Student: The target is a TPM domain-containing protein from a Vulcanimicrobiota bacterium: MTRHERARISRALEQAESGTTGRIAVRIVPDRRVDAMERARREFLKVGLHRHDRSNGALILVAPNARQFAVIGDRALHERVGDAFWKDVVRESQPYFARGDVVDGVVFALGRIGDALHGHFAEPDARPAE

The starting binder is a nanobody: QVKLEESGGGSVQAGGSLRLSCAASGHTVSKYDTGWFRQVPGKEREGVARIESSDGSRWYADSVRDRFTISQDNAKNTVYLQMNSLKLEDTAIYYCTLLIDTSGYYYGGVNVWGQGTQVTVSS

A model of the two together, with the target as the first chain:
Amino acid sequence: MTRHERARISRALEQAESGTTGRIAVRIVPDRRVDAMERARREFLKVGLHRHDRSNGALILVAPNARQFAVIGDRALHERVGDAFWKDVVRESQPYFARGDVVDGVVFALGRIGDALHGHFAEPDARPAE
Amino acid sequence: QVKLEESGGGSVQAGGSLRLSCAASGHTVSKYDTGWFRQVPGKEREGVARIESSDGSRWYADSVRDRFTISQDNAKNTVYLQMNSLKLEDTAIYYCTLLIDTSGYYYGGVNVWGQGTQVTVSS
């Protein structure tokens, strides 16, 4: 992944998390054979998102060479967004990944998760005065 | 590991028909949401059709409604897209997809897709 591509993802990640209590991890793996669900769960644990005290962590894992990706989140995030959100994010992200636009797909998914974090997990002092 | 393989693409004259197939291995197609989407050159990608695993309901994009039919054969673990009355604008690469619900520790979904199959409609 080029420096420019890493910078695009880093900016989108910062925008998604900034002003919220949530945390998002992104993993792009080169594996040609993988179980994306199992890999995403292991990566979630490996990066420590399971120890996030608000249970609002999320992870995006992309395995472009295996033609798979996963979007997963912890319980508190799920309780606020529901099953339809995850299906929508996955369906809306899929065309990017299917045509090889990995960076665009990750940026899109980060935006969707970021919207959920801003809507449900904004930092108490980050909101504008009423 | 879940693997999807599309087939049935090719060239056909406008007004004709094609049947796309998507053979799945590693998972049962009836257990998860299945679908098709397409990438038209110079246009945004478009979802085409899907089957909801929960109740078997089907969704179609407005552009293909009444012309395309999605179905599945559980014995063959295969999803089909019957495309009738094909138009020039149906020319695209068609991808089969599978959405696997997560369970257990975390929530979300996994999407798997195939390599794609080219459909070309000519006048």
């Amino acid at each position: 992944m080029t420096r420019h591509e890493r910078a695009r993802i880093s900016r989108a990640l910062e925008q998604a998390e900034s002003g919220t209590t949530g945390r998002i991890a992104v993993r792009i793996v080169p594996d040609r054979r993988v179980d994306a669900m199992e890999r995403a769960r292991r990566e979630f644990l490996k990066v420590g998102l399971h120890r996030h005290d608000r249970s609002n962590g999320a992870l995006i894992l992309v395995a472009p060479n295996a033609r798979q990706f996963a979007v997963i989140g912890d319980r508190a995030l799920h309780e606020r967004v529901g099953d339809a959100f995850w299906k929508d994010v996955v369906r809306e992200s899929q065309p990017y990944f299917a045509r090889g636009d990995v960076v665009d797909g990750v940026v899109f998914a980060l935006g969707r998760i970021g919207d959920a974090l801003h809507g449900h997990f904004a930092e108490p002092d980050a909101r504008p005065a009423e | 590991q879940v693997k999807l393989e599309e087939s049935g693409g090719g060239s056909v004259q406008a007004g004709g028909s094609l049947r796309l197939s998507c053979a799945a291995s590693g998972h049962t197609v009836s257990k998860y949401d299945t679908g098709w989407f397409r990438q038209v050159p110079g246009k945004e990608r478009e979802g085409v059709a899907r089957i909801e695993s929960s109740d078997g309901s089907r969704w179609y994009a407005d552009s293909v409604r009444d012309r395309f039919t999605i179905s599945q054969d559980n014995a063959k673990n295969t999803v089909y897209l019957q495309m009738n009355s094909l138009k020039l604008e149906d020319t695209a690469i068609y991808y089969c997809t599978l959405l696997i619900d997560t369970s257990g520790y975390y929530y979300g979904g996994v999407n798997v897709w195939g390599q794609g199959t080219q459909v070309t409609v000519s006048s």

How does it sit?

Tutor: All structures and binding effects here are computed predictions, not laboratory measurements. With each chain numbered sequentially, binder residues Y107, G109, N111 and W113 pair backbone to backbone with target G73, V71, F69 and R67, laying CDR3 along a strand. Binder D33 and E52 form salt bridges with K87 and R91 on a neighbouring target helix.

Student: The first round tries G104→D, at a CDR3 glycine with no lasting target contact. Which way does binding move, if at all?

Tutor: Downward: predicted binding deteriorates. The aspartate finds no steady partner either, so the contacts don't explain the loss.

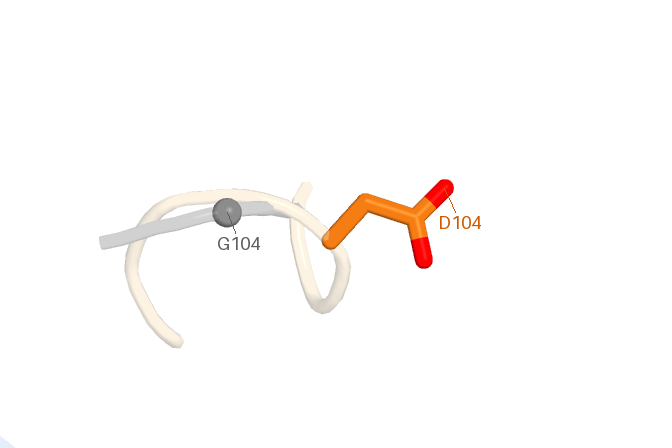
G104→D, with no target residue near enough to draw; close-ups show old side chains gray, new ones orange and target residues blue. Only one of the repeated predictions is pictured each time, with dashes for its possible hydrogen bonds; only those that persist from model to model count as bonds in the text.

Student: Binder Y107 lies against target D74, R75, H78 and W86, while G109 bonds to target V71. Would Y107→F with G109→P tighten or loosen the grip?

Tutor: Loosen it greatly, by prediction, leaving no reliable placement. Proline lacks the amide hydrogen used in strand pairing, making it the likelier culprit, though the replacements aren't separated.

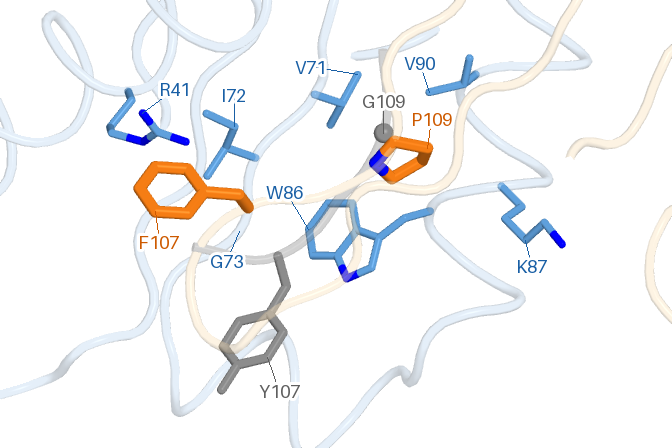
Y107→F and G109→P among target V71, G73, W86 and V90.

Student: Binder V112, late in CDR3, rests on target Q68. Verdict on V112→Y?

Tutor: Strongly detrimental to predicted binding. No trustworthy arrangement emerges, so I can only suggest that the ring is too bulky beside the paired strand.

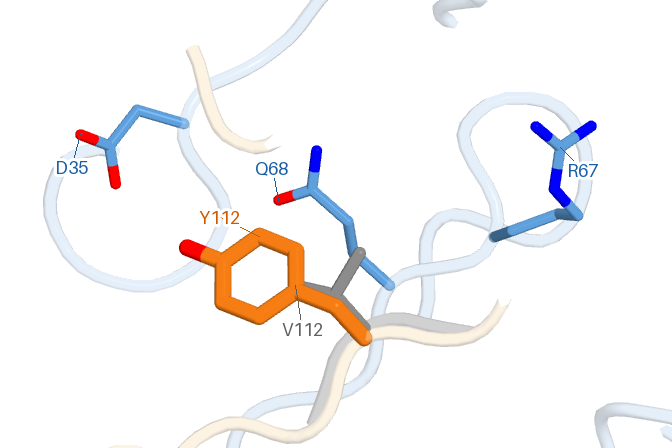
V112→Y near target D35, R67 and Q68.

Student: L99 in CDR3 touches target K87 and V90. How does L99→G alter recognition?

Tutor: Modelled recognition worsens. Glycine keeps neither contact, probably leaving a gap where leucine covers the helix.

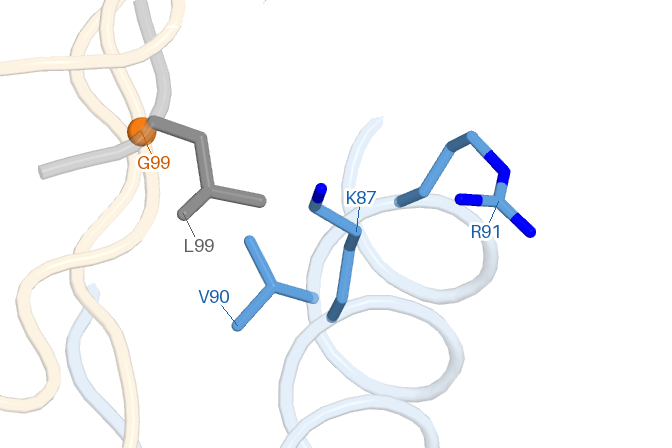
L99→G opposite target K87, V90 and R91.

Student: Y107→I removes the ring beside target H78 and W86. Would swapping the parent sequence for this variant improve our hit?

Tutor: No, it's a large predicted setback, with no dependable docking. A side chain that branches close to the backbone may fit poorly where a flat ring lies.

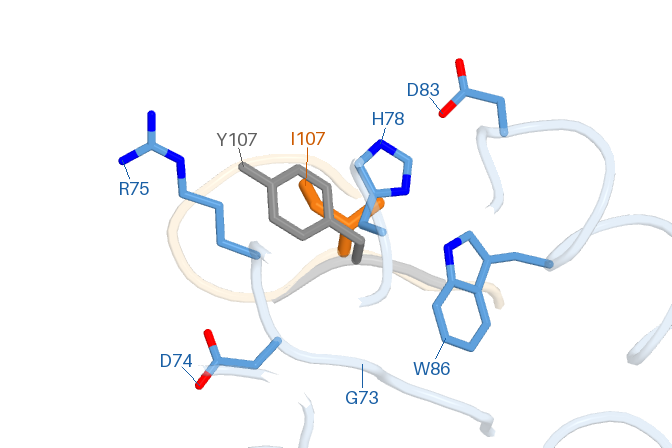
Y107→I with target D74, R75, H78 and W86.

Student: R50 in CDR2 leans on target R91, positive against positive. How do you rate R50→H?

Tutor: Harmful, most likely, to computed binding. Histidine still touches R91 and removes the close pairing of like charges, so the contacts offer no clear reason.

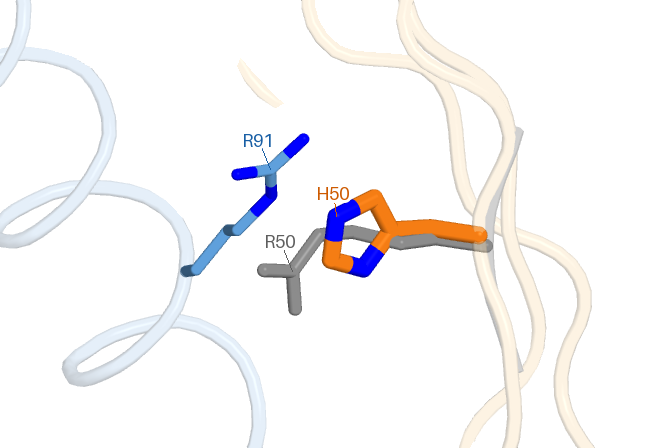
R50→H beside target R91.

Student: Binder N111 touches target F69, V90 and Q94, with a backbone bond to F69 and a hydrogen bond to Q94. Which direction does binding take with N111→A?

Tutor: Upward: predicted binding improves greatly, and this becomes the parent sequence. Alanine keeps the backbone bond and touches V90 and Q94. Framework residues Q39, Y95 and W113 gain contacts with target R99, A98 and Q94, although binder E52 and L99 lose some. The smaller side chain probably lets the framework settle against the helix.

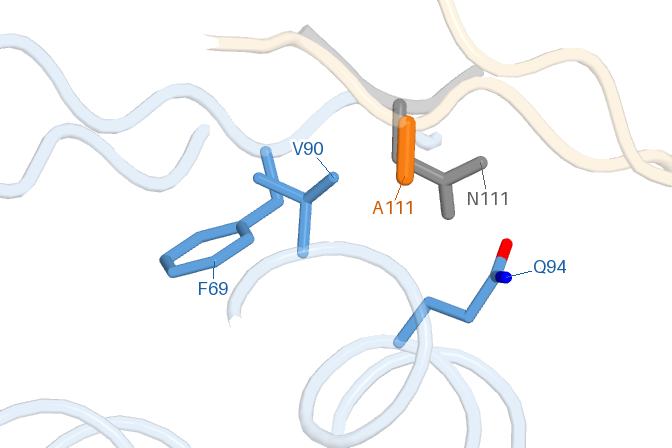
N111→A among target F69, V90 and Q94.

Student: D33 in CDR1 now bridges to target K87, and G108 in CDR3 grazes target M37, V71, I72 and W86. Would D33→L with G108→I tighten or loosen the grip?

Tutor: Tighten it, in the prediction, and both carry forward. I108 nestles against M37 and I72, while L33 has no steady contact. The new hydrophobic packing plausibly outweighs the lost salt bridge, but this round cannot divide the credit.

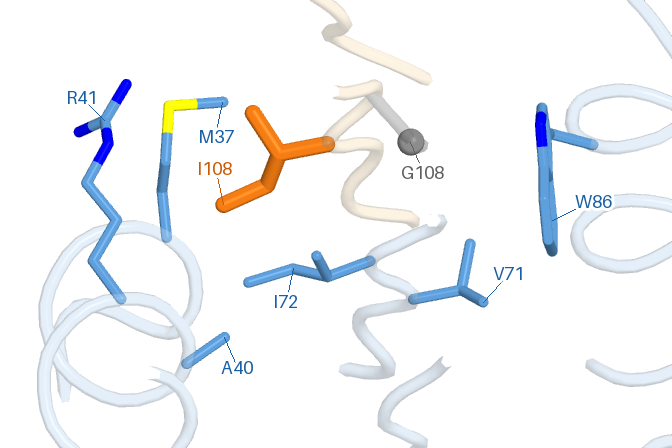
G108→I near target M37, R41 and I72.

Student: Binder G104 now brushes target H78. Verdict on G104→D in this background?

Tutor: Roughly neutral for predicted binding, so glycine stays. Aspartate again lacks a partner, and binder S103 loses hydrogen bonds to target H78 and D83. A charge here seems to offer nothing.

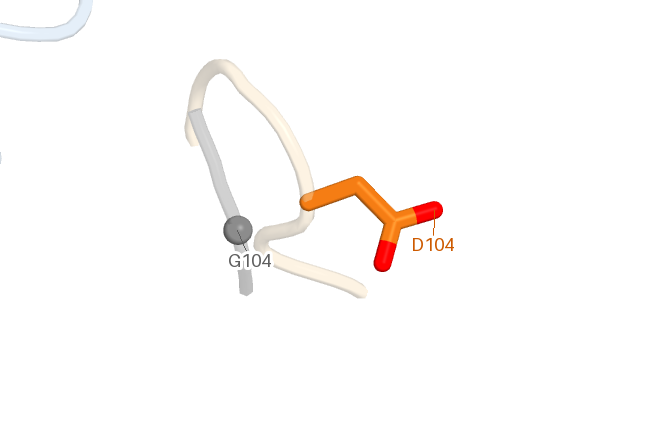
G104→D, with no target residue within drawing distance.

Student: Binder G109 holds target V71 through its backbone alone. How does G109→W alter recognition?

Tutor: Computed recognition worsens sharply. Tryptophan keeps that bond and meets target V71, H78 and W86, but binder L99, S103 and Y105 lose contacts. Its bulk may displace the surrounding loop.

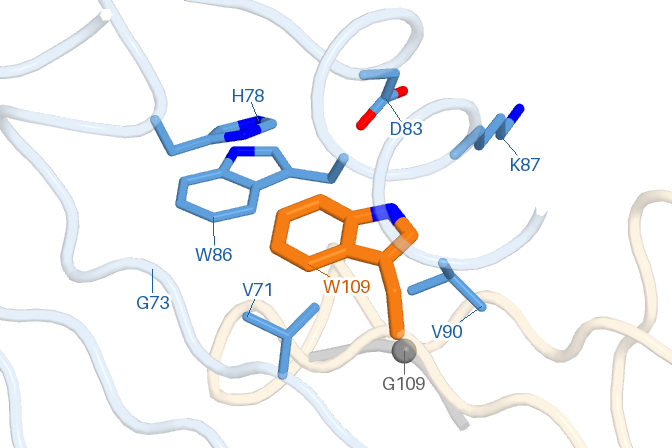
G109→W among target V71, H78 and W86.

Student: Binder I108 touches target M37 and I72, next to G109's bond with V71. Would I108→L with G109→F improve on the parent sequence?

Tutor: No, a setback is predicted. L108 keeps both contacts and F109 reaches target D83, W86 and K87, but binder S103 loses hydrogen bonds and D101 nears the like-charged target D83. Another oversized ring is a plausible cause, though leucine may contribute.

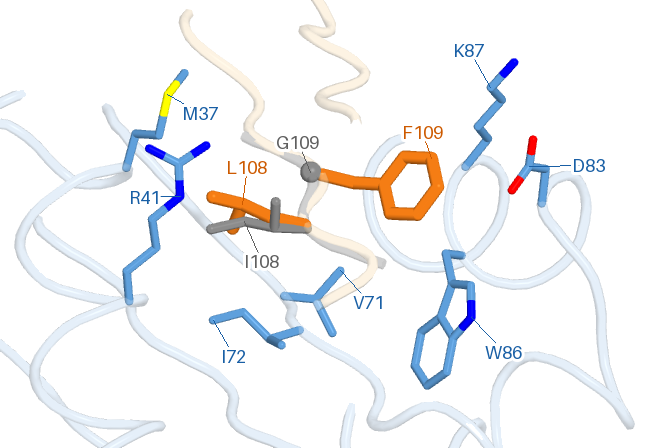
I108→L and G109→F with target M37, I72, D83, W86 and K87.

Student: Binder L33 has no steady partner, and G109 still has only its backbone bond. How do you rate L33→D with G109→L?

Tutor: Beneficial, most likely, for modelled binding, and both enter the parent sequence. The restored D33 bridges to target K87 and R91. L109 keeps the backbone bond and fits among target V71, W86, K87 and V90. Leucine seems to fill a space too tight for rings, although the salt bridges may share the credit.

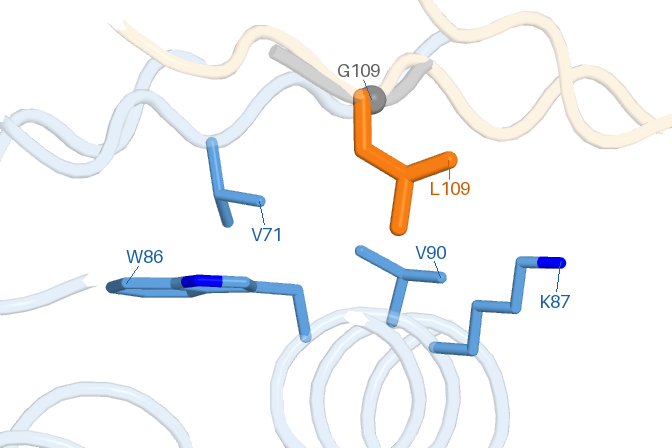
G109→L among target V71, W86, K87 and V90.

Student: Binder Y105 skims target D74 and R75, while Y106 lies on target F44, L45, I72 and D74. Which way does binding move with Y105→F and Y106→F?

Tutor: No real change is predicted, and the tyrosines stay. F105 rests on R75, and F106 keeps its neighbours and adds target R41. The hydroxyls appear to matter little.

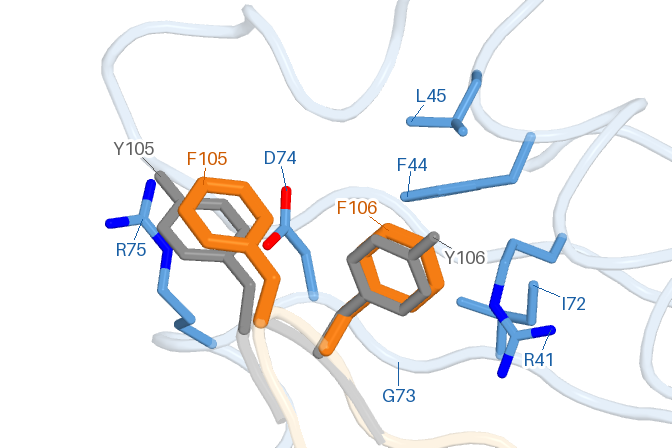
Y105→F and Y106→F near target R41, F44, L45, D74 and R75.

Student: Binder V112 now only grazes target R67, Q68 and Q94. Would V112→I tighten or loosen the grip?

Tutor: Neither, going by the prediction, so valine remains. Isoleucine grazes the same residues, suggesting that one extra carbon fits but buries little.

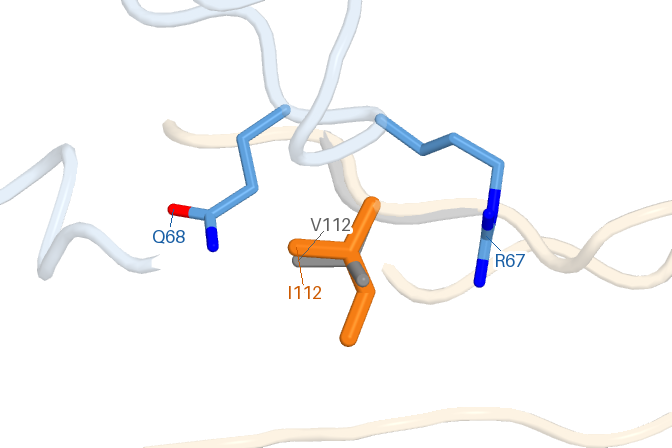
V112→I beside target R67 and Q68.

Student: Binder Y107 now touches target H78, D83 and W86. Verdict on Y107→N?

Tutor: Detrimental to expected binding. Asparagine keeps the backbone bond to target G73 and the H78 contact but loses D83 and W86. The ring's breadth probably matters.

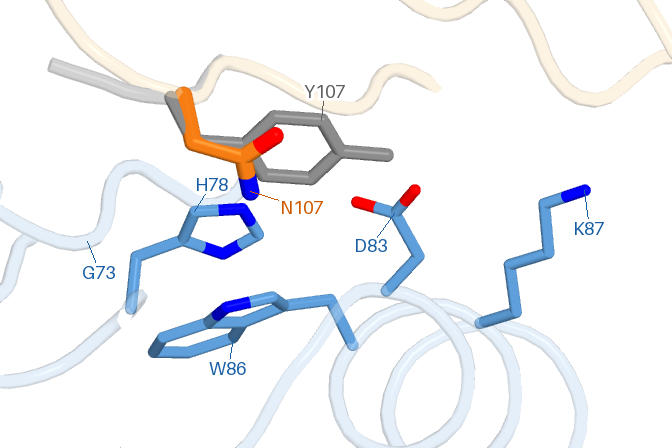
Y107→N with target G73, H78, D83 and W86.

Student: Binder D33 bridges to target K87 and R91, and L99 touches both plus V90. How does D33→T with L99→G alter recognition?

Tutor: Predicted recognition worsens. T33 only brushes R91, and G99 holds nothing steadily. Both losses may count, and L99→G is already unfavourable alone in the starting design.

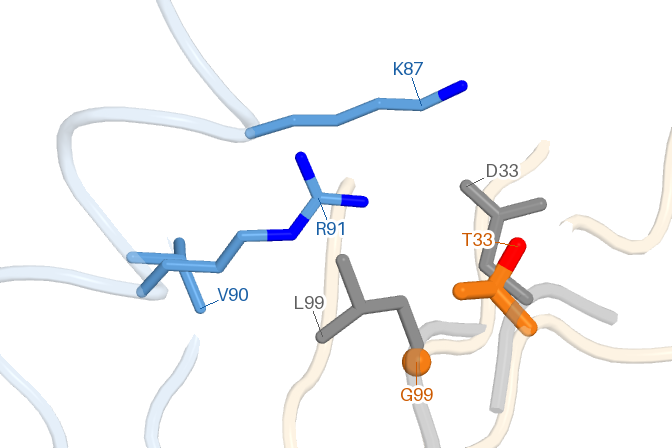
D33→T and L99→G opposite target K87, V90 and R91.

Student: Which design comes out best overall?

Tutor: The one carrying G108→I, G109→L and N111→A, with D33 restored, which is predicted to bind far better than the start: QVKLEESGGGSVQAGGSLRLSCAASGHTVSKYDTGWFRQVPGKEREGVARIESSDGSRWYADSVRDRFTISQDNAKNTVYLQMNSLKLEDTAIYYCTLLIDTSGYYYILVAVWGQGTQVTVSS

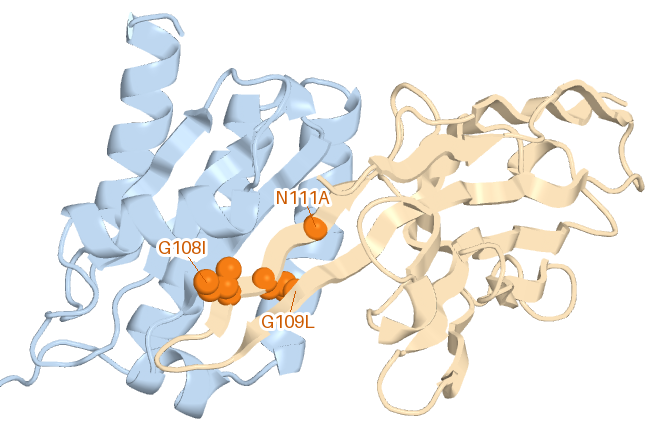
The final complex, with the target pale blue, the binder pale orange and side chains that differ from the start as orange spheres.

Student: What does this target want from a binder?

Tutor: The predictions favor backbone pairing with the target strand through binder positions 107, 109, 111 and 113, with side chains sized to their surroundings. That means tyrosine at 107, a medium aliphatic residue such as leucine at 109, a small alanine at 111, and W113 against target F69 and F97. Isoleucine at 108 covers target M37 and I72, and a ring at 106 covers target F44 and L45. Facing K87, V90 and R91 on the target helix, the best design offers L99 and the acidic D33 and E52.

They disfavor bulky rings and probably proline at 109, tyrosine at 112, histidine at 50, and removing L99's side chain or Y107's ring. Aspartate at 104 brings no predicted benefit.